# Reworking a minibinder against a Spy/CpxP family chaperone

The binder covered a largely helical surface of a Spy/CpxP family protein refolding chaperone from a Hyphomicrobiales bacterium, where exposed aromatic side chains lay among many arginines.

Target sequence: MIEHVQHSGEKRWHGPRRAMSAEDRAAFLDARIAGVKAGLQLSAEQEKLWGPVESTVRDLGKKWGDRFAARREEWQKRREAMKDNKEPPAIDHVDRLRKRADNLAERAADMKRFADAAQPLYATLDEGQKRRLQTLIGHRRSGMMHRWHNRDRDDGPRRG

Starting binder, 63 residues: PDEAEEFLEYLREDDPEGYEELRSWYSLFGPDFNFDPDGDPENPSDEALREFVRFLLHFFFGV

The two are predicted to dock like this:
Amino acid sequence: MIEHVQHSGEKRWHGPRRAMSAEDRAAFLDARIAGVKAGLQLSAEQEKLWGPVESTVRDLGKKWGDRFAARREEWQKRREAMKDNKEPPAIDHVDRLRKRADNLAERAADMKRFADAAQPLYATLDEGQKRRLQTLIGHRRSGMMHRWHNRDRDDGPRRG
Amino acid sequence: PDEAEEFLEYLREDDPEGYEELRSWYSLFGPDFNFDPDGDPENPSDEALREFVRFLLHFFFGV
């Protein structure tokens, strides 16, 4: 029995006191992936197709994390320069256009890679699995998201 | 003052592709962390994005 912790029973711990370890970050991604898999309720045959989907999601998550870290580093460099009262660099509009194009191309390639990895599994999903997939990756409560998305779609015959 | 606010403003003003990528990832993770339980994850408020950036800075760098 712990009668006294260093906080004298004042409050529960608010959260981690330091950066989450790489193991903790990997565990959060694993839990997210596992939740999607569990919600799909895959058959034994479908489970054979999950591996490529999972590994691609892990690779894309890593790429995103790396890009986020790189953007923070660039921001920190500019923040340090501003502390030295240096003028901000002039904007090279052509270079900025090229960078936007490169980023869009990379994101497009990533989307295609995910689609290629997911297609074999997706082709086997029944309508219930597809609805649950939408909810699990489309964010919110199933009923609200389905109603919201239907309302925003082009609903030709029904609306027309 | 707030690192999350400063970094979000940098993305919005100086790195619009980074800002758009952040918004895309917010839609994937927002429901898991309840940053704006009544909001639309595909059109987050500035406050919701700020909280998401604060979470990410803590998650990746401990700040």

At the start, binder helix 1 lay along target Trp75, helix 2 crossed Trp64, and helix 3 reached Phe68 and Phe28. All structures and binding outcomes here were predictions, with no measurements behind them. Substitutions always refer to the binder and were made in groups, so individual effects could only be inferred.

## Helix 1 and the Trp75 patch

The mutant with p.Tyr10Glu, p.Trp25Leu and p.Leu28His was predicted to engage the target less strongly than the starting design. Tyr10 had rested against target Trp75 and Arg78, whereas Glu10 hydrogen-bonded to Trp75 and left Arg78. In helix 2, Leu25 still met target Trp64, but His28 lacked the old backbone hydrogen bond to Arg32. The binder shifted, and its salt bridge from Glu21 to target Arg71 broke.

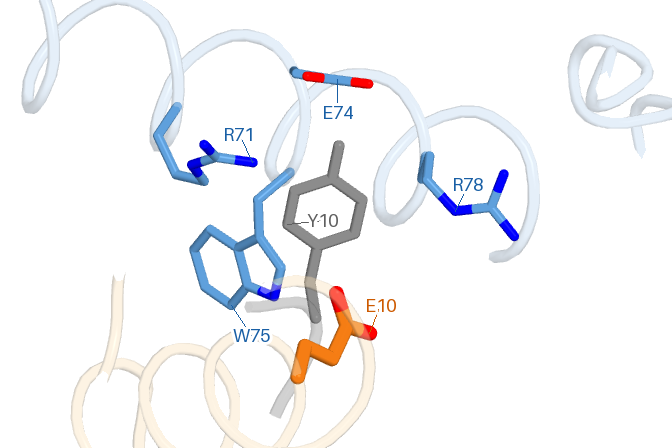
The p.Tyr10Glu site near target Trp75 and Arg78, with the old side chain gray, the new one orange and target residues blue. In every panel, a dashed line is a polar contact in that particular model; the text follows the consensus of the predictions, so the two can differ.

Next came p.Glu6Asp, p.Phe7Tyr and p.Leu28Ile, giving a far looser predicted binder than the running best. Glu6 had paired with target Arg79, and Phe7 had nestled among Phe68, Arg71, Arg72 and Trp75. A shorter acid or an added hydroxyl might have fitted poorly there, but the mutant had no reliable placement from which to judge.

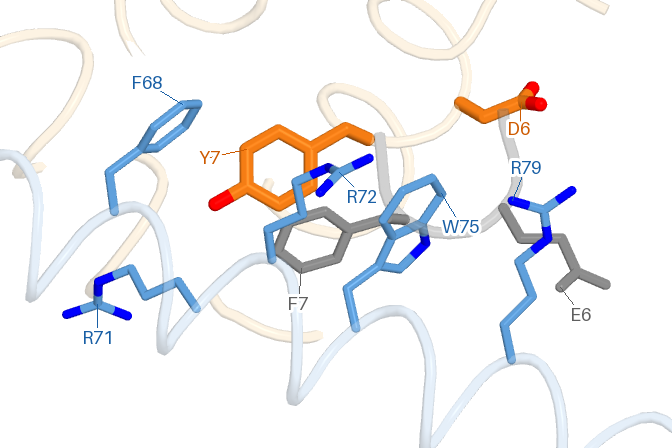
The p.Phe7Tyr and p.Glu6Asp sites with target Phe68, Arg71, Arg72, Trp75 and Arg79.

## The central loop and helix 3

Under p.Glu21Asp, p.Trp25Met, p.Pro31Arg and p.Asp36Glu, the modelled interface became stronger, and this mutant became the running best. Pro31 had made no lasting contact, while Arg31 hydrogen-bonded to the backbone of target Gly138 and His139. Exposed backbone can offer arginine a foothold even on a positive surface. Asp21 kept the salt bridge to target Arg67, gave up Arg71 and reached Arg107. Met25 stayed on target Trp64, and position 36 remained uninvolved.

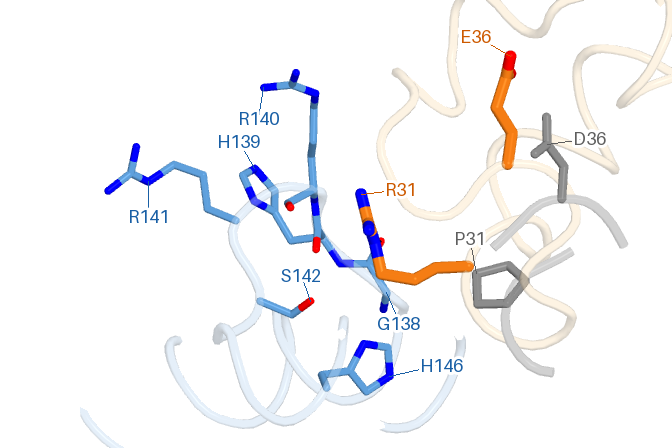
The p.Pro31Arg and p.Asp36Glu sites with target Gly138, His139 and Arg140.

With p.Glu3Met, p.Asn34Leu and p.Phe60Ile, predicted affinity moved sharply downward. Phe60 in helix 3 had spanned target Arg25, Trp64, Gly65 and Phe68, but Ile60 reached only Arg25. Glycine leaves room on a helix face that a ring can cover and a short, branched side chain may not. Met3 also forfeited the salt bridge to target Arg72, while position 34 stayed off the interface.

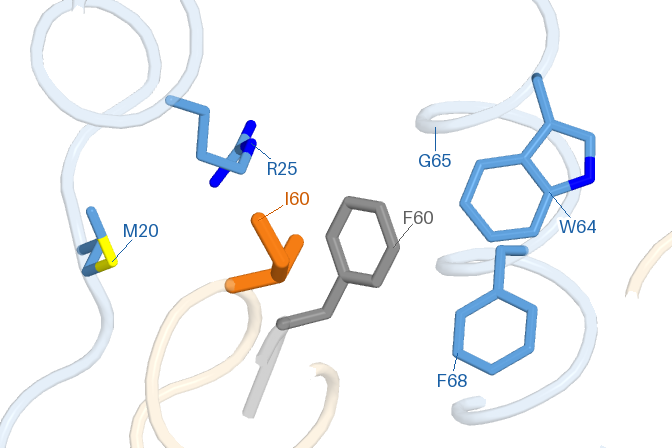
The p.Phe60Ile site with target Arg25, Trp64, Gly65 and Phe68.

The mutant carrying p.Phe33Ile, p.Pro37Asp and p.Phe60Lys lost predicted affinity. The binder moved, and Lys60 lay against target Arg17, away from the patch the ring had covered. In the loop, Ile33 lost Phe33's contact with target Phe28, and position 37 made no steady contact before or after. The loss of aromatic packing seemed the likeliest cause.

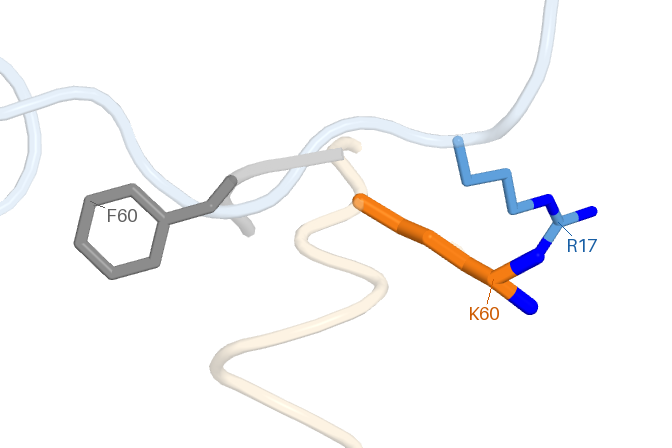
The p.Phe60Lys site with target Arg17, the old binder overlaid on the new pose.

The p.Glu13Trp, p.Phe33Arg, p.Leu56Ile and p.Leu57Trp mutant engaged the target less strongly in the model than the running best did. Arg33 exchanged packing on target Phe28 for a position near Arg32, where like charges probably repelled. Ile56 kept its partners, Trp57 added target Trp75, and Trp13 gained a backbone hydrogen bond to Arg96. However, the binder shifted, and its Glu3 separated from target Arg72.

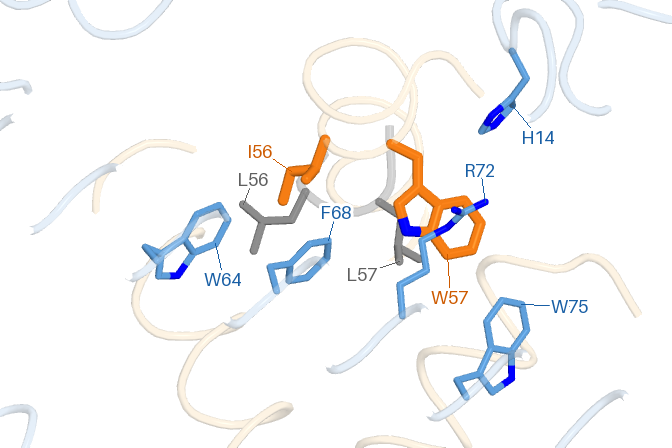
The p.Leu57Trp and p.Leu56Ile sites with target Trp64, Phe68, Arg72 and Trp75.

## Polar edges and the Phe28 patch

Combining p.Tyr10Ala, p.Glu17Val, p.Asp21Gln and p.Leu57Phe produced a looser predicted binder. In helix 2, Val17 touched target Lys99 in place of the salt bridge to Arg100, and Gln21 touched Arg67 without an ionic pairing. Ala10 no longer reached target Arg78, while Phe57 met the same residues as leucine had. Removing both acids and a ring together plausibly cost too much.

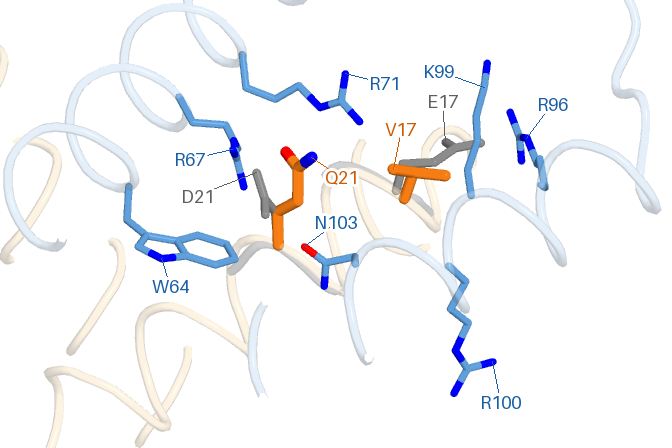
The p.Glu17Val and p.Asp21Gln sites with target Trp64, Arg67, Lys99 and Arg100, the old binder overlaid on the new pose.

Under p.Asp14Glu, p.Glu17Asp, p.Phe59Met and p.Phe60Met, the computed interface was about as strong as before, and the running best stayed. Glu14 and Asp17 preserved salt bridges to target Arg78 and Arg100, respectively, and Asp17 hydrogen-bonded to Asn103. Met59 left target Arg25 and Phe28 but made a backbone-to-backbone hydrogen bond with Met20. Met60 retained target Arg25, Gly65 and Phe68, suggesting that a long, flexible hydrophobe could partly replace the ring.

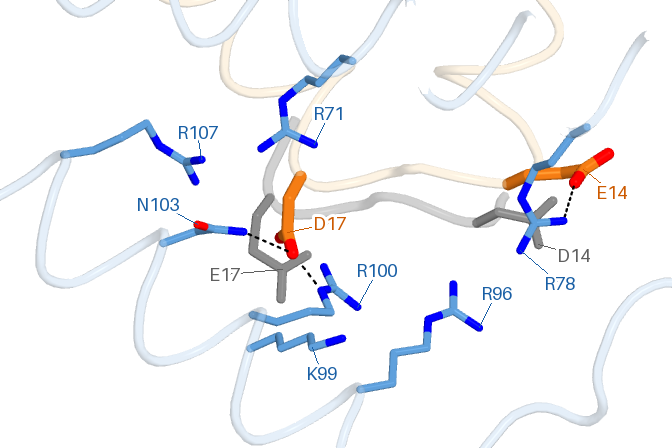
The p.Glu17Asp and p.Asp14Glu sites with target Arg78, Arg96, Arg100 and Asn103.

With p.Ser24Ala, p.Asp32Glu, p.Leu56Met and p.Phe59Leu, expected affinity fell. Glu32 kept the salt bridge to target Arg32, and Ala24 picked up Trp64. In helix 3, though, Met56 lost target Trp64 and Leu59 lost Arg25. The binder also shifted, and its Arg31 stopped packing against target Gly138, so the cost may have been spread across the interface.

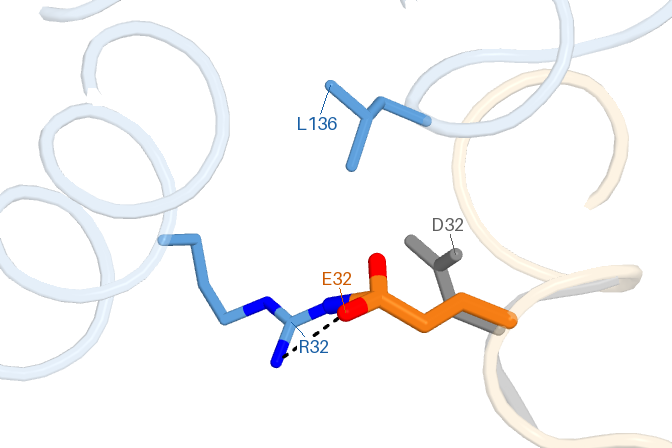
The p.Asp32Glu site with target Arg32 and Leu136, the old binder overlaid on the new pose.

The p.Tyr10Thr, p.Glu20Gln and p.Leu56Met mutant lost a great deal of predicted affinity. Thr10 hydrogen-bonded to target Trp75 but missed Arg78, as the other replacements for Tyr10 had. Position 20 still only grazed target Arg107, and Met56 kept leucine's partners. The binder moved and its Glu17 lost the salt bridge to target Arg100, though these changes hardly explained so large a drop.

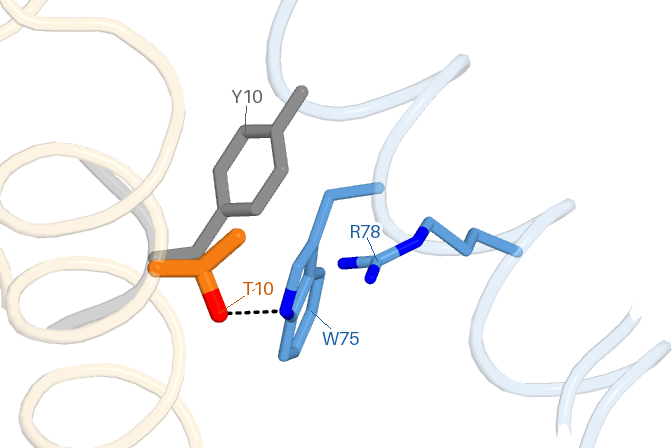
The p.Tyr10Thr site with target Trp75 and Arg78, the old binder overlaid on the new pose.

## Helix 2 between Trp64 and Arg107

The mutant with p.Ser24Phe, p.Asp32Leu and p.Asp38Glu was predicted to engage the target more strongly, and it replaced the running best. Ser24 had scarcely reached target Arg107, whereas Phe24 packed against Trp64, Arg107, Asp110 and Met111, apparently filling unused space. Leu32 traded the salt bridge to target Arg32 for packing and a backbone hydrogen bond, and Glu38 made no steady contact. In the adjusted pose, binder Leu22 and Met25 also reached target Phe68.

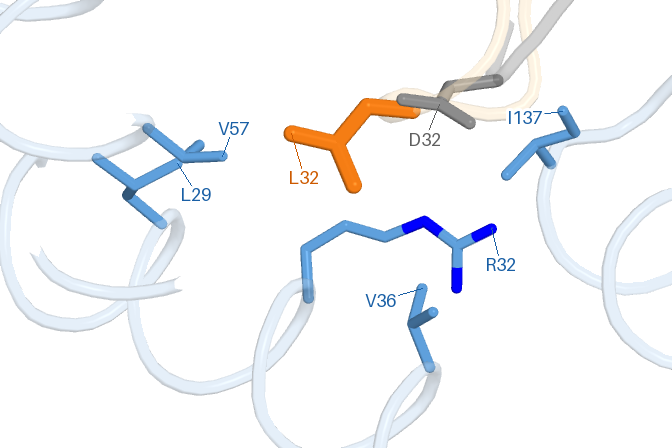
The p.Asp32Leu site with target Leu29, Arg32, Val36 and Ile137, the old binder overlaid on the new pose.

Evaluating p.Glu17Asn, p.Glu20Gln and p.Phe59Met gave a tighter predicted binder, which was carried forward. Asn17 surrendered a salt bridge to target Arg107 but lay against Arg100 and Asn103, so charge seemed dispensable here. Gln20 remained peripheral. Met59 again formed the backbone hydrogen bond with target Met20, this time keeping Phe28, and binder Phe60 gained target Ala69.

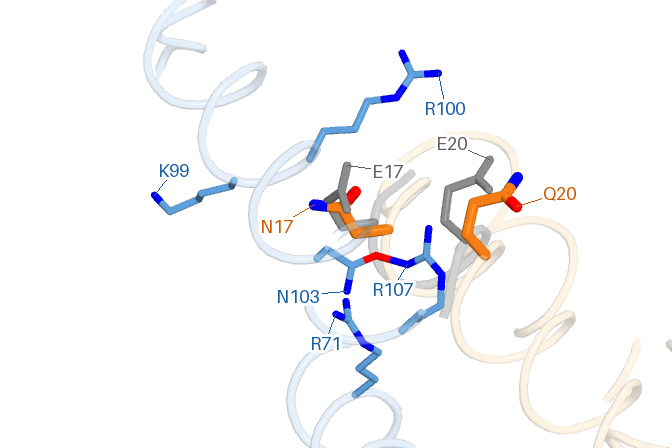
The p.Glu17Asn and p.Glu20Gln sites with target Arg100, Asn103 and Arg107.

Under p.Asn17Tyr, p.Phe55Arg and p.Val63Ala, the modelled interface became much weaker. Tyr17 left target Arg100 and Asn103 for Leu104, and Arg55 lost Phe55's packing on target Phe28. Position 63 remained marginal. As the binder shifted, its Phe33 came away from target Phe28 and Leu29, suggesting that the binder's neighboring rings had supported each other.

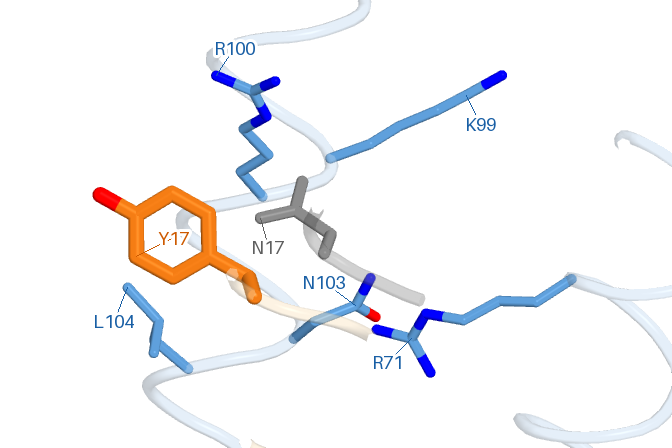
The p.Asn17Tyr site with target Arg100, Asn103 and Leu104.

## The aromatic contacts and Arg71

With p.Pro16Lys, p.Phe55Val and p.Leu57Phe, computed affinity moved downward. Val55 was nonpolar but presumably too short to reach target Phe28, and binder Phe33 again lost target Leu29. Phe57 added no partners beyond target Phe68 and Arg72, while Lys16 lost proline's faint contact with Arg96. A new hydrogen bond from binder Glu3 to target Gln76 evidently did not compensate.

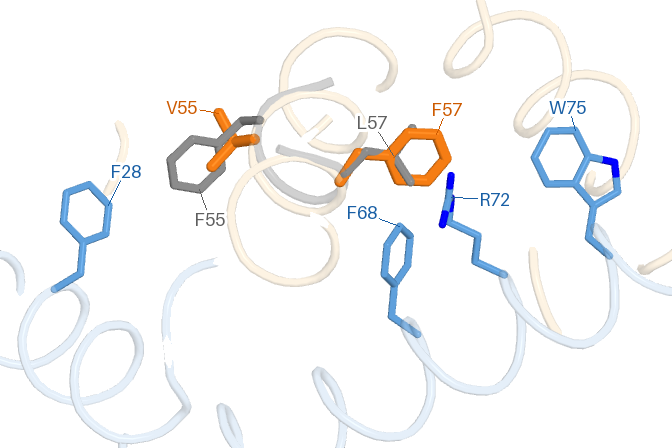
The p.Leu57Phe and p.Phe55Val sites with target Phe28, Phe68, Arg72 and Trp75.

The p.Phe7Met, p.Asp15Gln and p.Asp21Pro mutant lost predicted affinity heavily. It had no dependable pose, so only the former contacts offered clues. Phe7 had sat between target Phe68 and Trp75, Asp15 had paired with Arg71, and Asp21 with Arg67, Arg71 and Arg107. Both charges disappeared along with the ring, and proline may also have distorted helix 2.

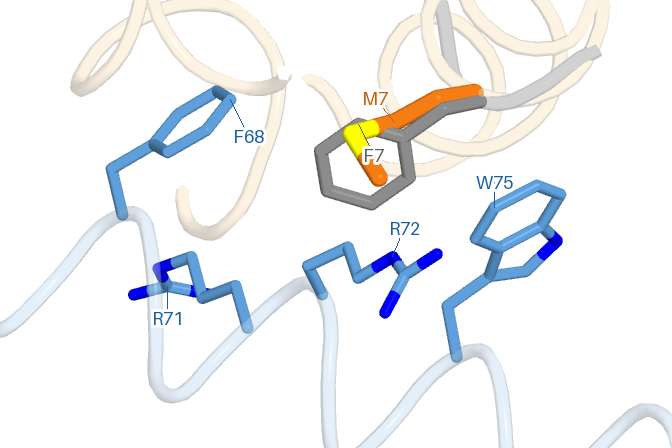
The p.Phe7Met site with target Phe68, Arg71, Arg72 and Trp75, the mutant overlaid on the earlier design's pose.

The mutant with p.Asn17Glu, p.Gly18Gln and p.Gln20Trp was expected to engage the target less strongly than the running best. Glu17 formed a salt bridge to target Arg100 but left Asn103, and Trp20 still only brushed Arg107. Gln18 pressed against target Arg71, which lost its contacts with binder Phe7 and Asp15. A side chain in place of glycine may have crowded that arginine away from its partners.

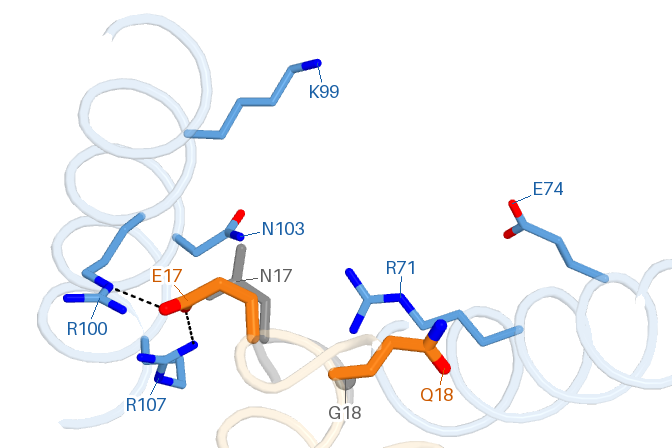
The p.Asn17Glu and p.Gly18Gln sites with target Arg71, Arg100, Asn103 and Arg107.

## What this target wanted

The best design combined p.Glu17Asn, p.Glu20Gln, p.Glu21Asp, p.Ser24Phe, p.Trp25Met, p.Pro31Arg, p.Asp32Leu, p.Asp36Glu, p.Asp38Glu and p.Phe59Met. It was predicted to bind far better than the start, with a confidently modelled interface.

Final binder: PDEAEEFLEYLREDDPNGYQDLRFMYSLFGRLFNFEPEGDPENPSDEALREFVRFLLHMFFGV

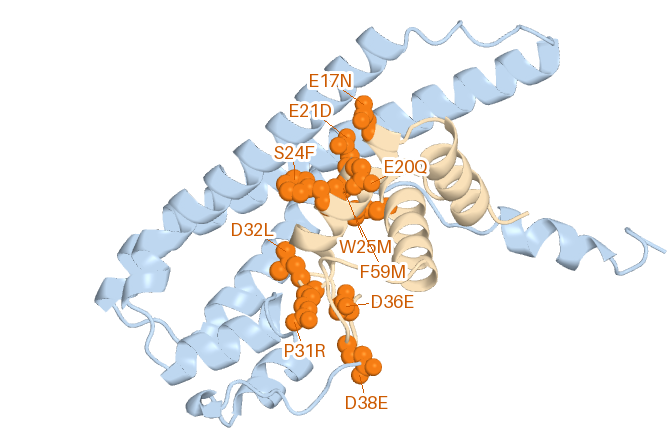
The final complex, with the target pale blue, the binder pale orange and side chains that differ from the start as orange spheres.

The predictions favored broad aromatic packing: binder Phe7 and Tyr10 around target Trp75, Phe24 between Trp64 and Met111, Phe33 and Phe55 on Phe28, and Phe60 over Gly65 and Ala69. Methionine suited binder positions 25 and 59, and the best design kept leucine at 56 and 57 against target Phe68.

Around this core, they favored acids at binder positions 3, 6, 15 and 21 facing the target's arginines, and a compact polar residue at 17. The loop did well with Arg31 near target Gly138 and Leu32 against target Arg32.

Though no substitution was tested alone, the predictions argued against shrinking the aromatic anchors, putting positive charge at binder positions 33, 55 or 60, enlarging Leu57, or crowding target Arg71 from position 18.